# Nanobody variants against a bacterial anti-sigma factor antagonist

The target was a bacterial anti-sigma factor antagonist.

Target sequence: MGVDGQLIVGNRHELKQKVLDALDDGERKFLIDFASTGYIDSSGLGVLVSLSKKIREVNGELRLAGLNDDLRTLFELTKLDSLFAINESAEEALAAF

Starting nanobody, numbered sequentially along the chain: QVQLQESGGGLVQAGGSLRLSCTTSGRLPDSYFVSWFRQAPGEEREFVGAILLVADFEYYADSVKGRFTISRDNAKNTFYLQMNSLKTEDTAVYYCAAVDLSLYHPGESSIYWGQGTQVTVSS

Predicted structure:
């Protein structure tokens, strides 16, 4: 059991499909690393919420890591930082699984 | 430009209920995030709850979870905060706020605030 679904994704739809495919393959622990992501919009947030719900339905675990300052501010503004398990780095998130 | 106007505040006995309204100047696109905050005298503004419109997803601060409910009426361009089982510590000025998440960037984003409505819960 390792971390699957760690993605550096240029397209939000590609992230969604990769996670759904991994769930179908039986993966249950997911890390999404935002280290290369400078921007996310409302559609991206909607995808994250949807994936979180689907992972929770199968008793999986989702962690986010690598939020830059702008993304951190967005999560704090929306208080979504209280809904997700967020770590400073991918290494810290991997240790917490 | 989005304008927000709260209404429905007032004086209520502890244990009572009150419904606040936040009317927007037009229908908000699904890219918007709509939230409620409150501020008691001498305290910092406190998050109460929000709705992420693109996902139709509501979430609340722990202090109000189970007692407060957010809903919307698109025909009236209005968001509601239903407050039940009110306590004296719920006394505050309540604000609604809106942000267009599709345009959010540091220095380019606008948070639209209402003027606030007073809620006073007496014991």
């Amino acid at each position: 059991m390792g971390v699957d679904g760690q993605l550096i994704v240029g397209n939000r739809h590609e992230l969604k499909q990769k996670v759904l495919d991994a769930l179908d393959d039986g993966e249950r622990k997911f890390l999404i690393d935002f280290a290369s992501t400078g921007y996310i919009d409302s559609s991206g947030l909607g995808v994250l919420v949807s994936l979180s719900k689907k992972i929770r339905e199968v008793n999986g675990e989702l962690r986010l890591a690598g939020l830059n300052d702008d993304l951190r501010t967005l999560f704090e503004l929306t208080k979504l930082d209280s809904l997700f398990a967020i770590n400073e780095s991918a290494e810290e998130a991997l240790a917490a699984f | 430009q989005v304008q927000l106007q709260e209404s429905g505040g007032g004086l209520v006995q502890a244990g009572g209920s009150l419904r606040l309204s936040c009317t927007t100047s037009g229908r908000l696109p699904d890219s918007y995030f709509v939230s409620w905050f409150r501020q008691a005298p001498g305290e910092e503004r406190e998050f109460v709850g929000a709705i992420l419109l693109v996902a139709d997803f509501e979430y609340y601060a722990d202090s109000v979870k189970g007692r407060f409910t957010i809903s919307r009426d698109n025909a009236k361009n209005t968001f509601y905060l239903q407050m039940n089982s009110l306590k004296t510590e719920d006394t505050a000025v309540y604000y609604c706020a809106a942000v267009d998440l599709s345009l959010y960037h540091p220095g380019e984003s606008s948070i639209y605030w209402g003027q606030g409505t007073q809620v006073t819960v007496s014991s």

All structures were computed rather than measured, and each outcome reflects how a prediction model scored the interface.

## CDR3 and the target helix around L74

The first mutant was S31L/Y104I. In the starting binder, the initial reference, S31 of CDR1 grazed target S42, while Y104 of CDR3 lay against target L74 and L77. Predicted affinity hardly moved. L31 had no stable partner and I104 only brushed target D70. Elsewhere, binder F33 met target L80, binder L101 met target L74, and binder H105 hydrogen-bonded to target D70, which may have offset the lost packing.

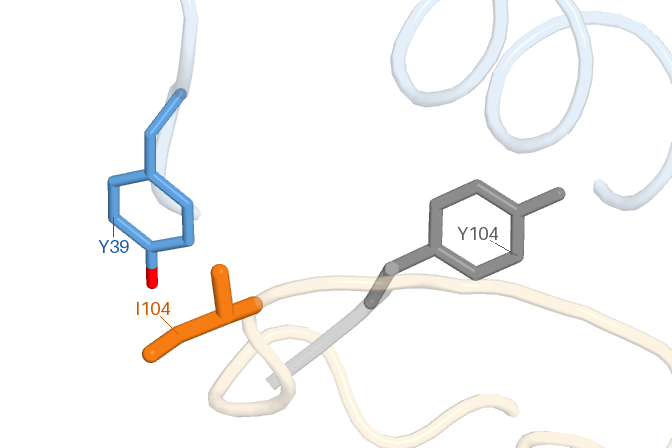
Y104I near target Y39, with the old binder overlaid on the new pose, the old side chain gray, the new one orange and the target blue. Throughout, dashed lines are the polar contacts of just the one model drawn; the text goes by what most predictions agree on, which may be fewer bonds.

S31G/Y104F changed the same two residues, removing the serine side chain and the tyrosine hydroxyl. The score put it about level with the reference. G31 still grazed target S42, and F104 kept the contacts with target L74 and L77, suggesting that the hydroxyl added little against these leucines.

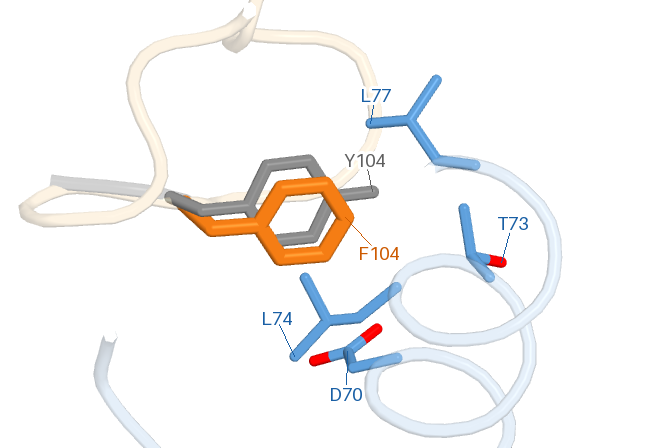
Y104F beside target D70, T73, L74 and L77.

Y104L alone replaced the ring resting on those target leucines with a branched aliphatic chain. Again, predicted binding was essentially unchanged, and the start remained the reference. L104 touched target Y39 and L74, so the position apparently could switch partners and did not need to be aromatic.

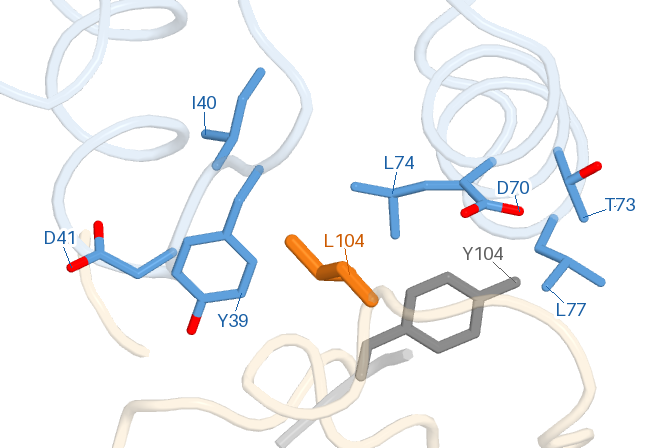
Y104L with target residues including Y39, L74 and L77.

## CDR1 and CDR2 at target T78 and S42

Y59R altered a CDR2 tyrosine that hydrogen-bonded to the backbone of target T78 and nestled among target T78, K79, L80 and L83. Predicted affinity fell. The mutant could not be placed reliably, so its contacts were unknown. A flexible cation was probably a poor substitute for a ring that covered leucines, particularly beside a target lysine.

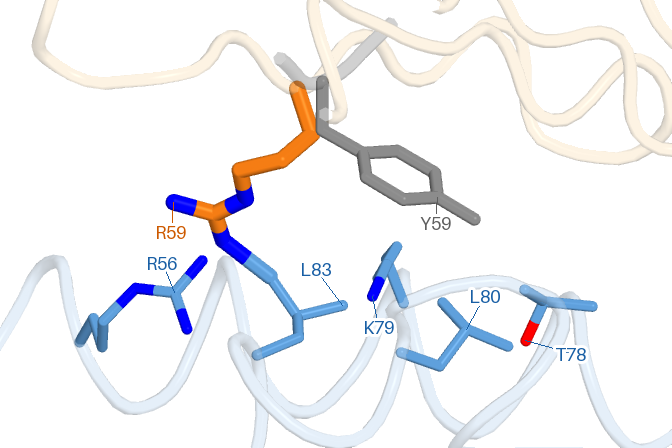
Y59R among target R56, T78, K79, L80 and L83.

F33Y/V54W enlarged two binder residues: F33 in CDR1, which rested on target T78, and V54 in CDR2, which rested on target S42. This mutant was inferior by the score and gave no trustworthy binding geometry. The tryptophan may have been too bulky, or the added hydroxyl costly to bury, but the pair did not separate these possibilities.

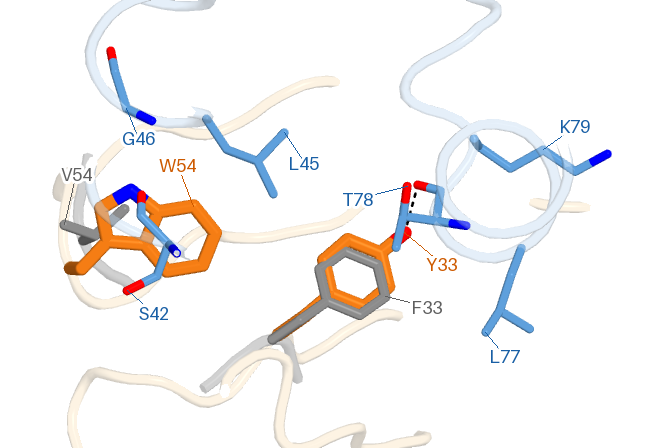
F33Y and V54W with target residues including S42, L45 and T78.

## CDR3 beside target L77

G107T put a side chain on a CDR3 glycine that had no persistent contact with the target. Predicted affinity rose, and the mutant became the reference. T107 itself only skimmed target L77, but its neighbours rearranged. Binder Y104 left target L74 and L77 for Y39, while binder H105 replaced P106 against target D70 and formed a hydrogen bond there. A β-branched residue restricts the backbone much more than glycine does, so the benefit plausibly came from the shape of the loop.

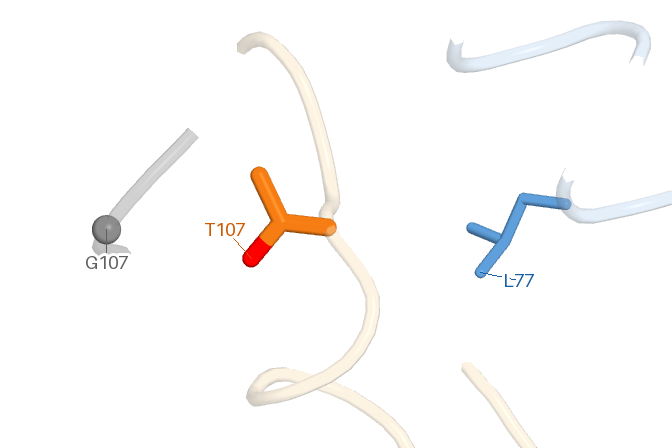
G107T near target L77, with the old binder overlaid on the new pose.

Further along CDR3, I111W replaced an isoleucine that leaned on target L77. It made no appreciable difference to the score and was not kept. W111 leaned on the same leucine, its larger surface apparently finding nothing more to use.

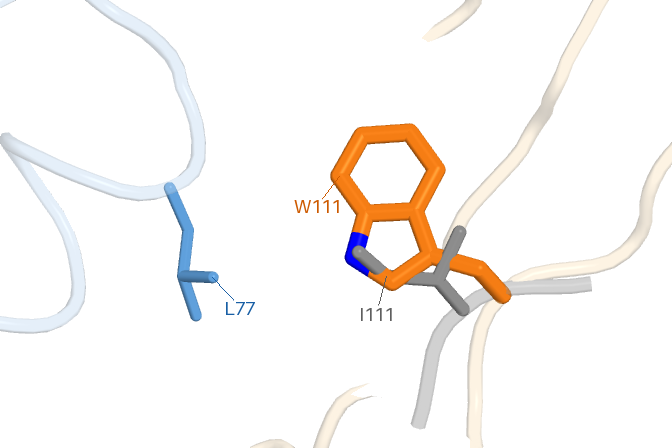
I111W next to target L77.

## CDR2 and CDR3 around target L83 and S42

F57W/Y59S changed two CDR2 aromatics. F57 had covered target V49 and L83, and Y59 had bonded to the target T78 backbone while contacting T78, K79, L80 and L83. The pair was predicted to impair binding severely, and no dependable pose emerged. Serine is too short to reproduce the tyrosine's reach and packing, a likely cause given Y59R, although W57 may also have contributed.

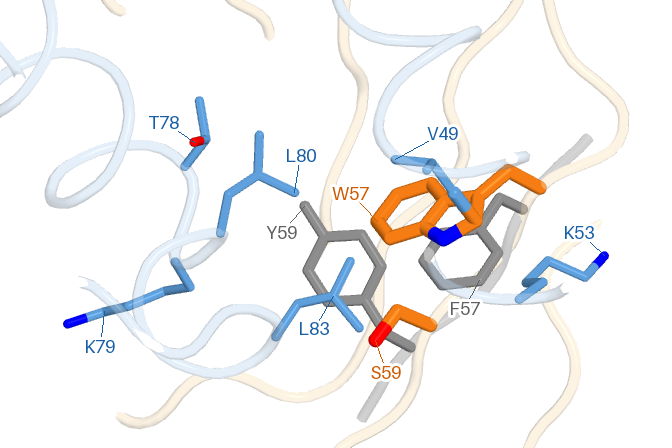
F57W and Y59S with target residues including V49, T78, L80 and L83.

In L52Y/L101I, the CDR2 leucine had touched target L45, and the CDR3 leucine target S42 and T78. Predicted affinity stayed about the same, so the reference stood. Y52 contacted target S42 and L45 and hydrogen-bonded to the S42 backbone, while I101 met target D41, S42, L45 and L74. Binder F33 also gained target L45 and L80, and binder P106 regained target D70. The contacts did not explain why this fuller interface brought no benefit.

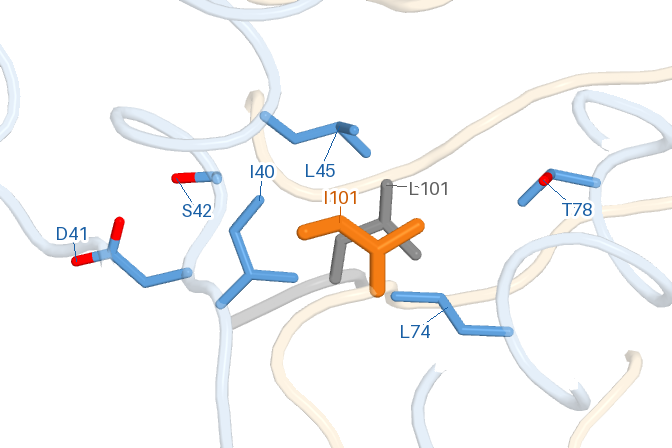
L101I among target I40, D41, S42, L45, L74 and T78.

Y59E/S102Y put an acid in place of the tyrosine bonded to target T78, and enlarged a CDR3 serine that lightly touched target Y39. Predicted affinity fell sharply, with no reliable placement of the binder. A carboxylate against target L80 and L83 would be costly to desolvate. S102Y could not be excluded as a cause, but every mutant that replaced Y59 had lost ground.

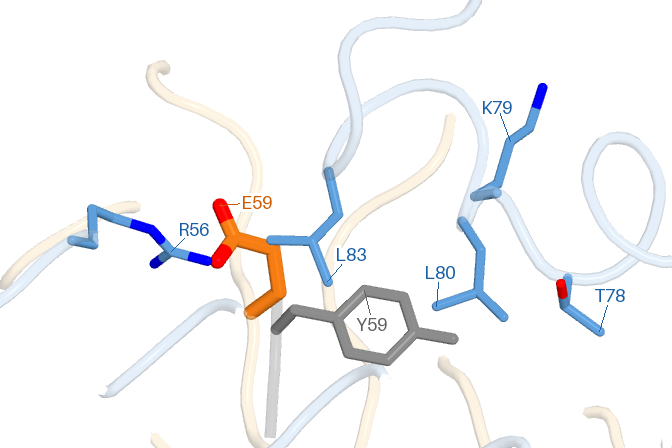
Y59E among target R56, T78, K79, L80 and L83.

## CDR1 and CDR3 along target D70 to T78

S31G/V99L changed two marginal contacts, S31 with target S42 and V99, in CDR3, with target L77. The mutant was superior by the score, and both mutations were carried forward. G31 remained peripheral, whereas L99 settled against target L77. Since S31G had earlier been part of a neutral pair, leucine's longer hydrophobic reach was the likelier explanation, though it was not tested alone.

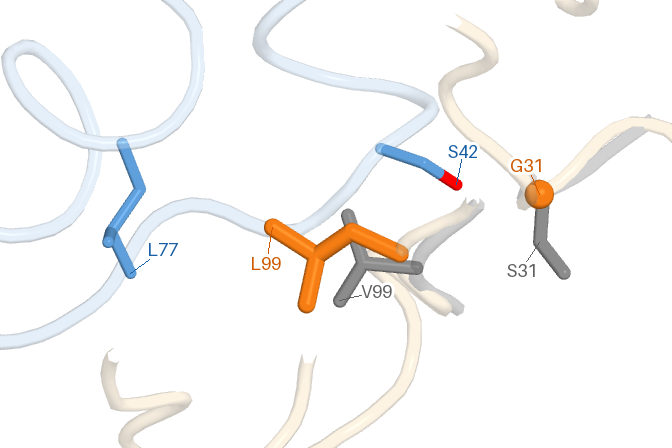
V99L and S31G with target L77 and S42.

T107F placed an aromatic ring where threonine had skimmed target L77. The mutation was predicted to impair binding. F107 found no lasting partner, and the binder lost F37 packing with target K79, L99 packing with target L77 and the H105 hydrogen bond to target D70. It gained a backbone hydrogen bond between L101 and target S42, and a P106 contact with target D70. The ring seemed to shift the loop without adding a contact of its own.

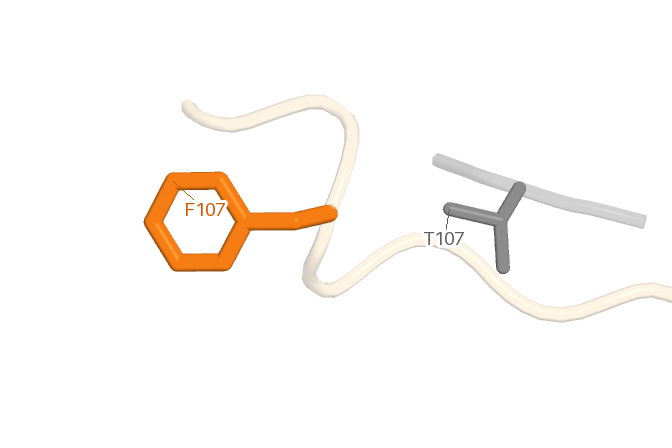
T107F, with the old binder overlaid on the new pose and no target residue close enough to draw.

E108Y replaced a CDR3 glutamate that lay against target L77. By the score, it was inferior to the reference. Y108 did not engage the target steadily, binder L99 came off target L77, and binder H105 lost its hold on target D70. Binder Y104 returned to target L74 and L77, and binder P106 to target D70. This resembled the arrangement before G107T, suggesting that E108 helped to support the newer one.

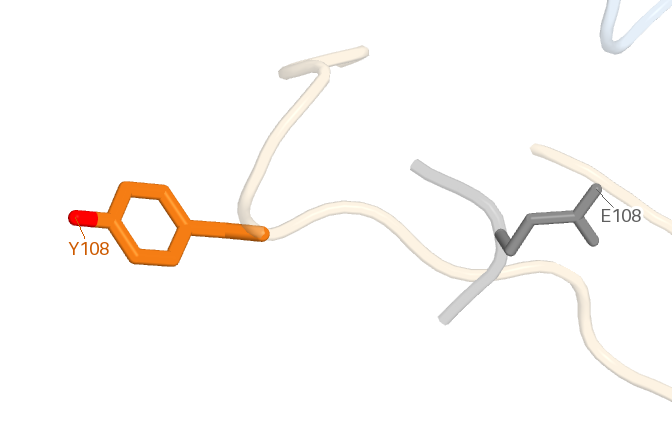
E108Y, with the old binder superposed on the new pose and no target residue within drawing range.

T107M exchanged the threonine at the edge of target L77 for a longer, flexible side chain. Predicted affinity fell, and T107 was retained. M107 made no consistent contact, binder L99 and P106 parted from target L77, and binder H105 no longer packed against target D70. With glycine, phenylalanine and methionine all inferior to threonine, this position appeared to suit a compact, branched residue that shaped the loop.

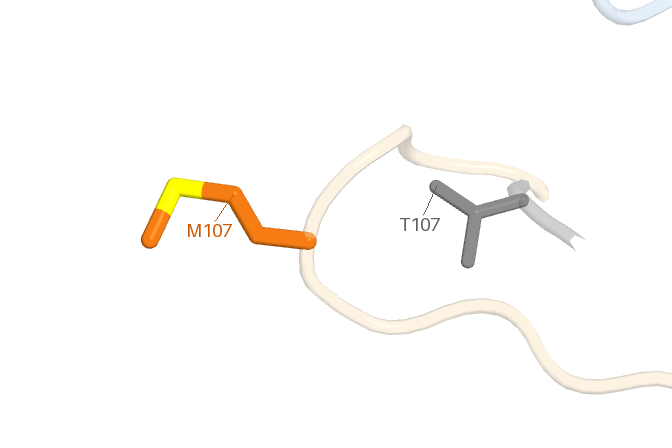
T107M, with the old binder laid over the new pose and no target residue near enough to show.

F33L traded the CDR1 ring on target T78 for a smaller hydrophobic side chain. It was predicted to improve binding and became the reference. L33 rested on the same threonine, so the contacts alone did not account for the gain. Leucine may simply have fitted the space more comfortably.

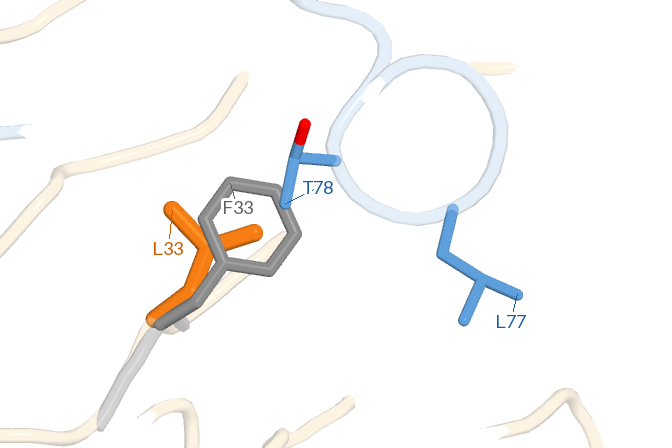
F33L beside target L77 and T78.

L33H/L99T made two binder leucines polar. L33 sat on target T78, while L99 by this point only brushed target L77 and T78. The pair proved inferior by the score and was dropped. H33 kept the packing and added a hydrogen bond to the target T78 backbone, and T99 grazed target L77. The new bond perhaps failed to repay the loss of hydrophobic surface, though neither mutation could be singled out.

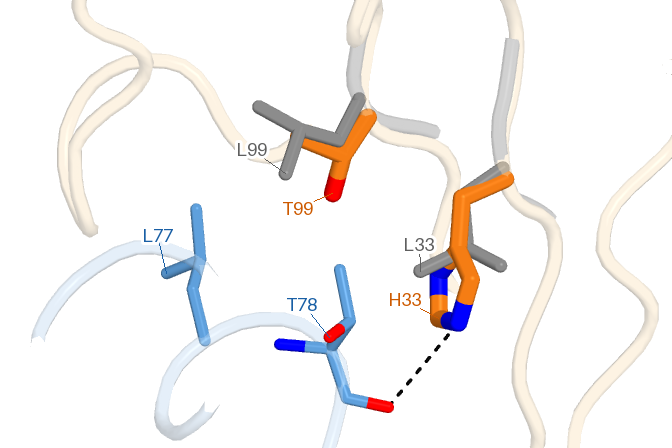
L33H and L99T beside target L77 and T78.

## CDR3 at target Y39 to S42

S102D/Y104R introduced opposite charges near target Y39, which S102 had touched lightly and Y104 more fully. Predicted affinity rose, and both mutations were kept. D102 hydrogen-bonded through its backbone to target Y39, and also bonded to the backbone and side chain of target S42. R104 stayed against target Y39, while binder L52 lost target L45. Carboxylates are good acceptors near the start of a helix, where target S42 lay, and these bonds may have outweighed repulsion from nearby target D41. Neither mutation was tested separately.

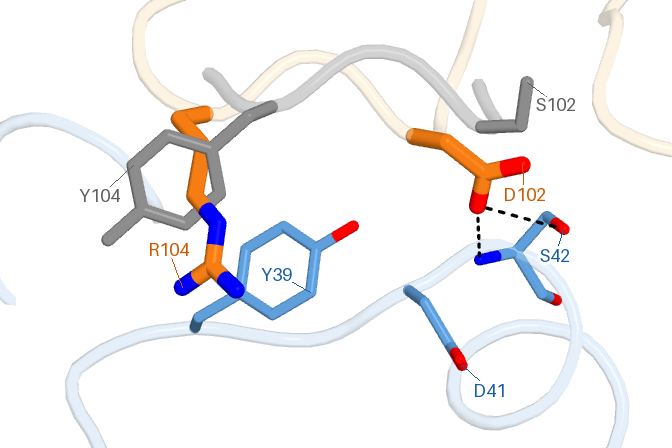
S102D and Y104R with target Y39, D41 and S42.

## The whole interface

That mutant was the best overall, carrying S31G/F33L/V99L/S102D/Y104R/G107T. It was far superior to the start by the score, and its interface was predicted with confidence.

Final sequence: QVQLQESGGGLVQAGGSLRLSCTTSGRLPDGYLVSWFRQAPGEEREFVGAILLVADFEYYADSVKGRFTISRDNAKNTFYLQMNSLKTEDTAVYYCAALDLDLRHPTESSIYWGQGTQVTVSS

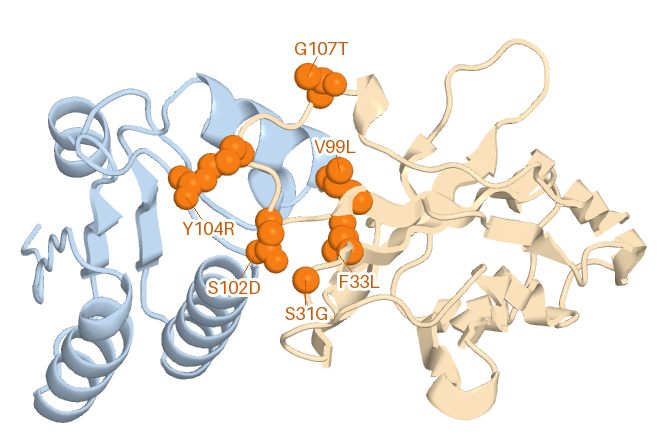
The final complex, with the target pale blue, the binder pale orange and side chains that differ from the start as orange spheres.

The predictions favored a binder that covered the target's hydrophobic helical surface and made hydrogen bonds around it. The clearest preference was for tyrosine at binder position 59, which combined packing across target T78, K79, L80 and L83 with a backbone hydrogen bond. Around it, binder L52 and F57 covered target V49, framework F37 and F47 met target K79, and leucine was preferred to phenylalanine at position 33, against target T78.

In CDR3, the favored design had leucines at 99 and 101, an aspartate at 102 bonding to target S42, and H105 bonding to target D70. Binder P106 and E108 lay on target L74 and L77, respectively, with a compact threonine at 107 apparently setting the loop. Position 104 tolerated varied side chains, and extra bulk at 111 added nothing. The predictions argued against charged or small replacements for Y59, large side chains at 107, tyrosine at 108, enlarging 33 and 54 together, and making 33 and 99 polar together.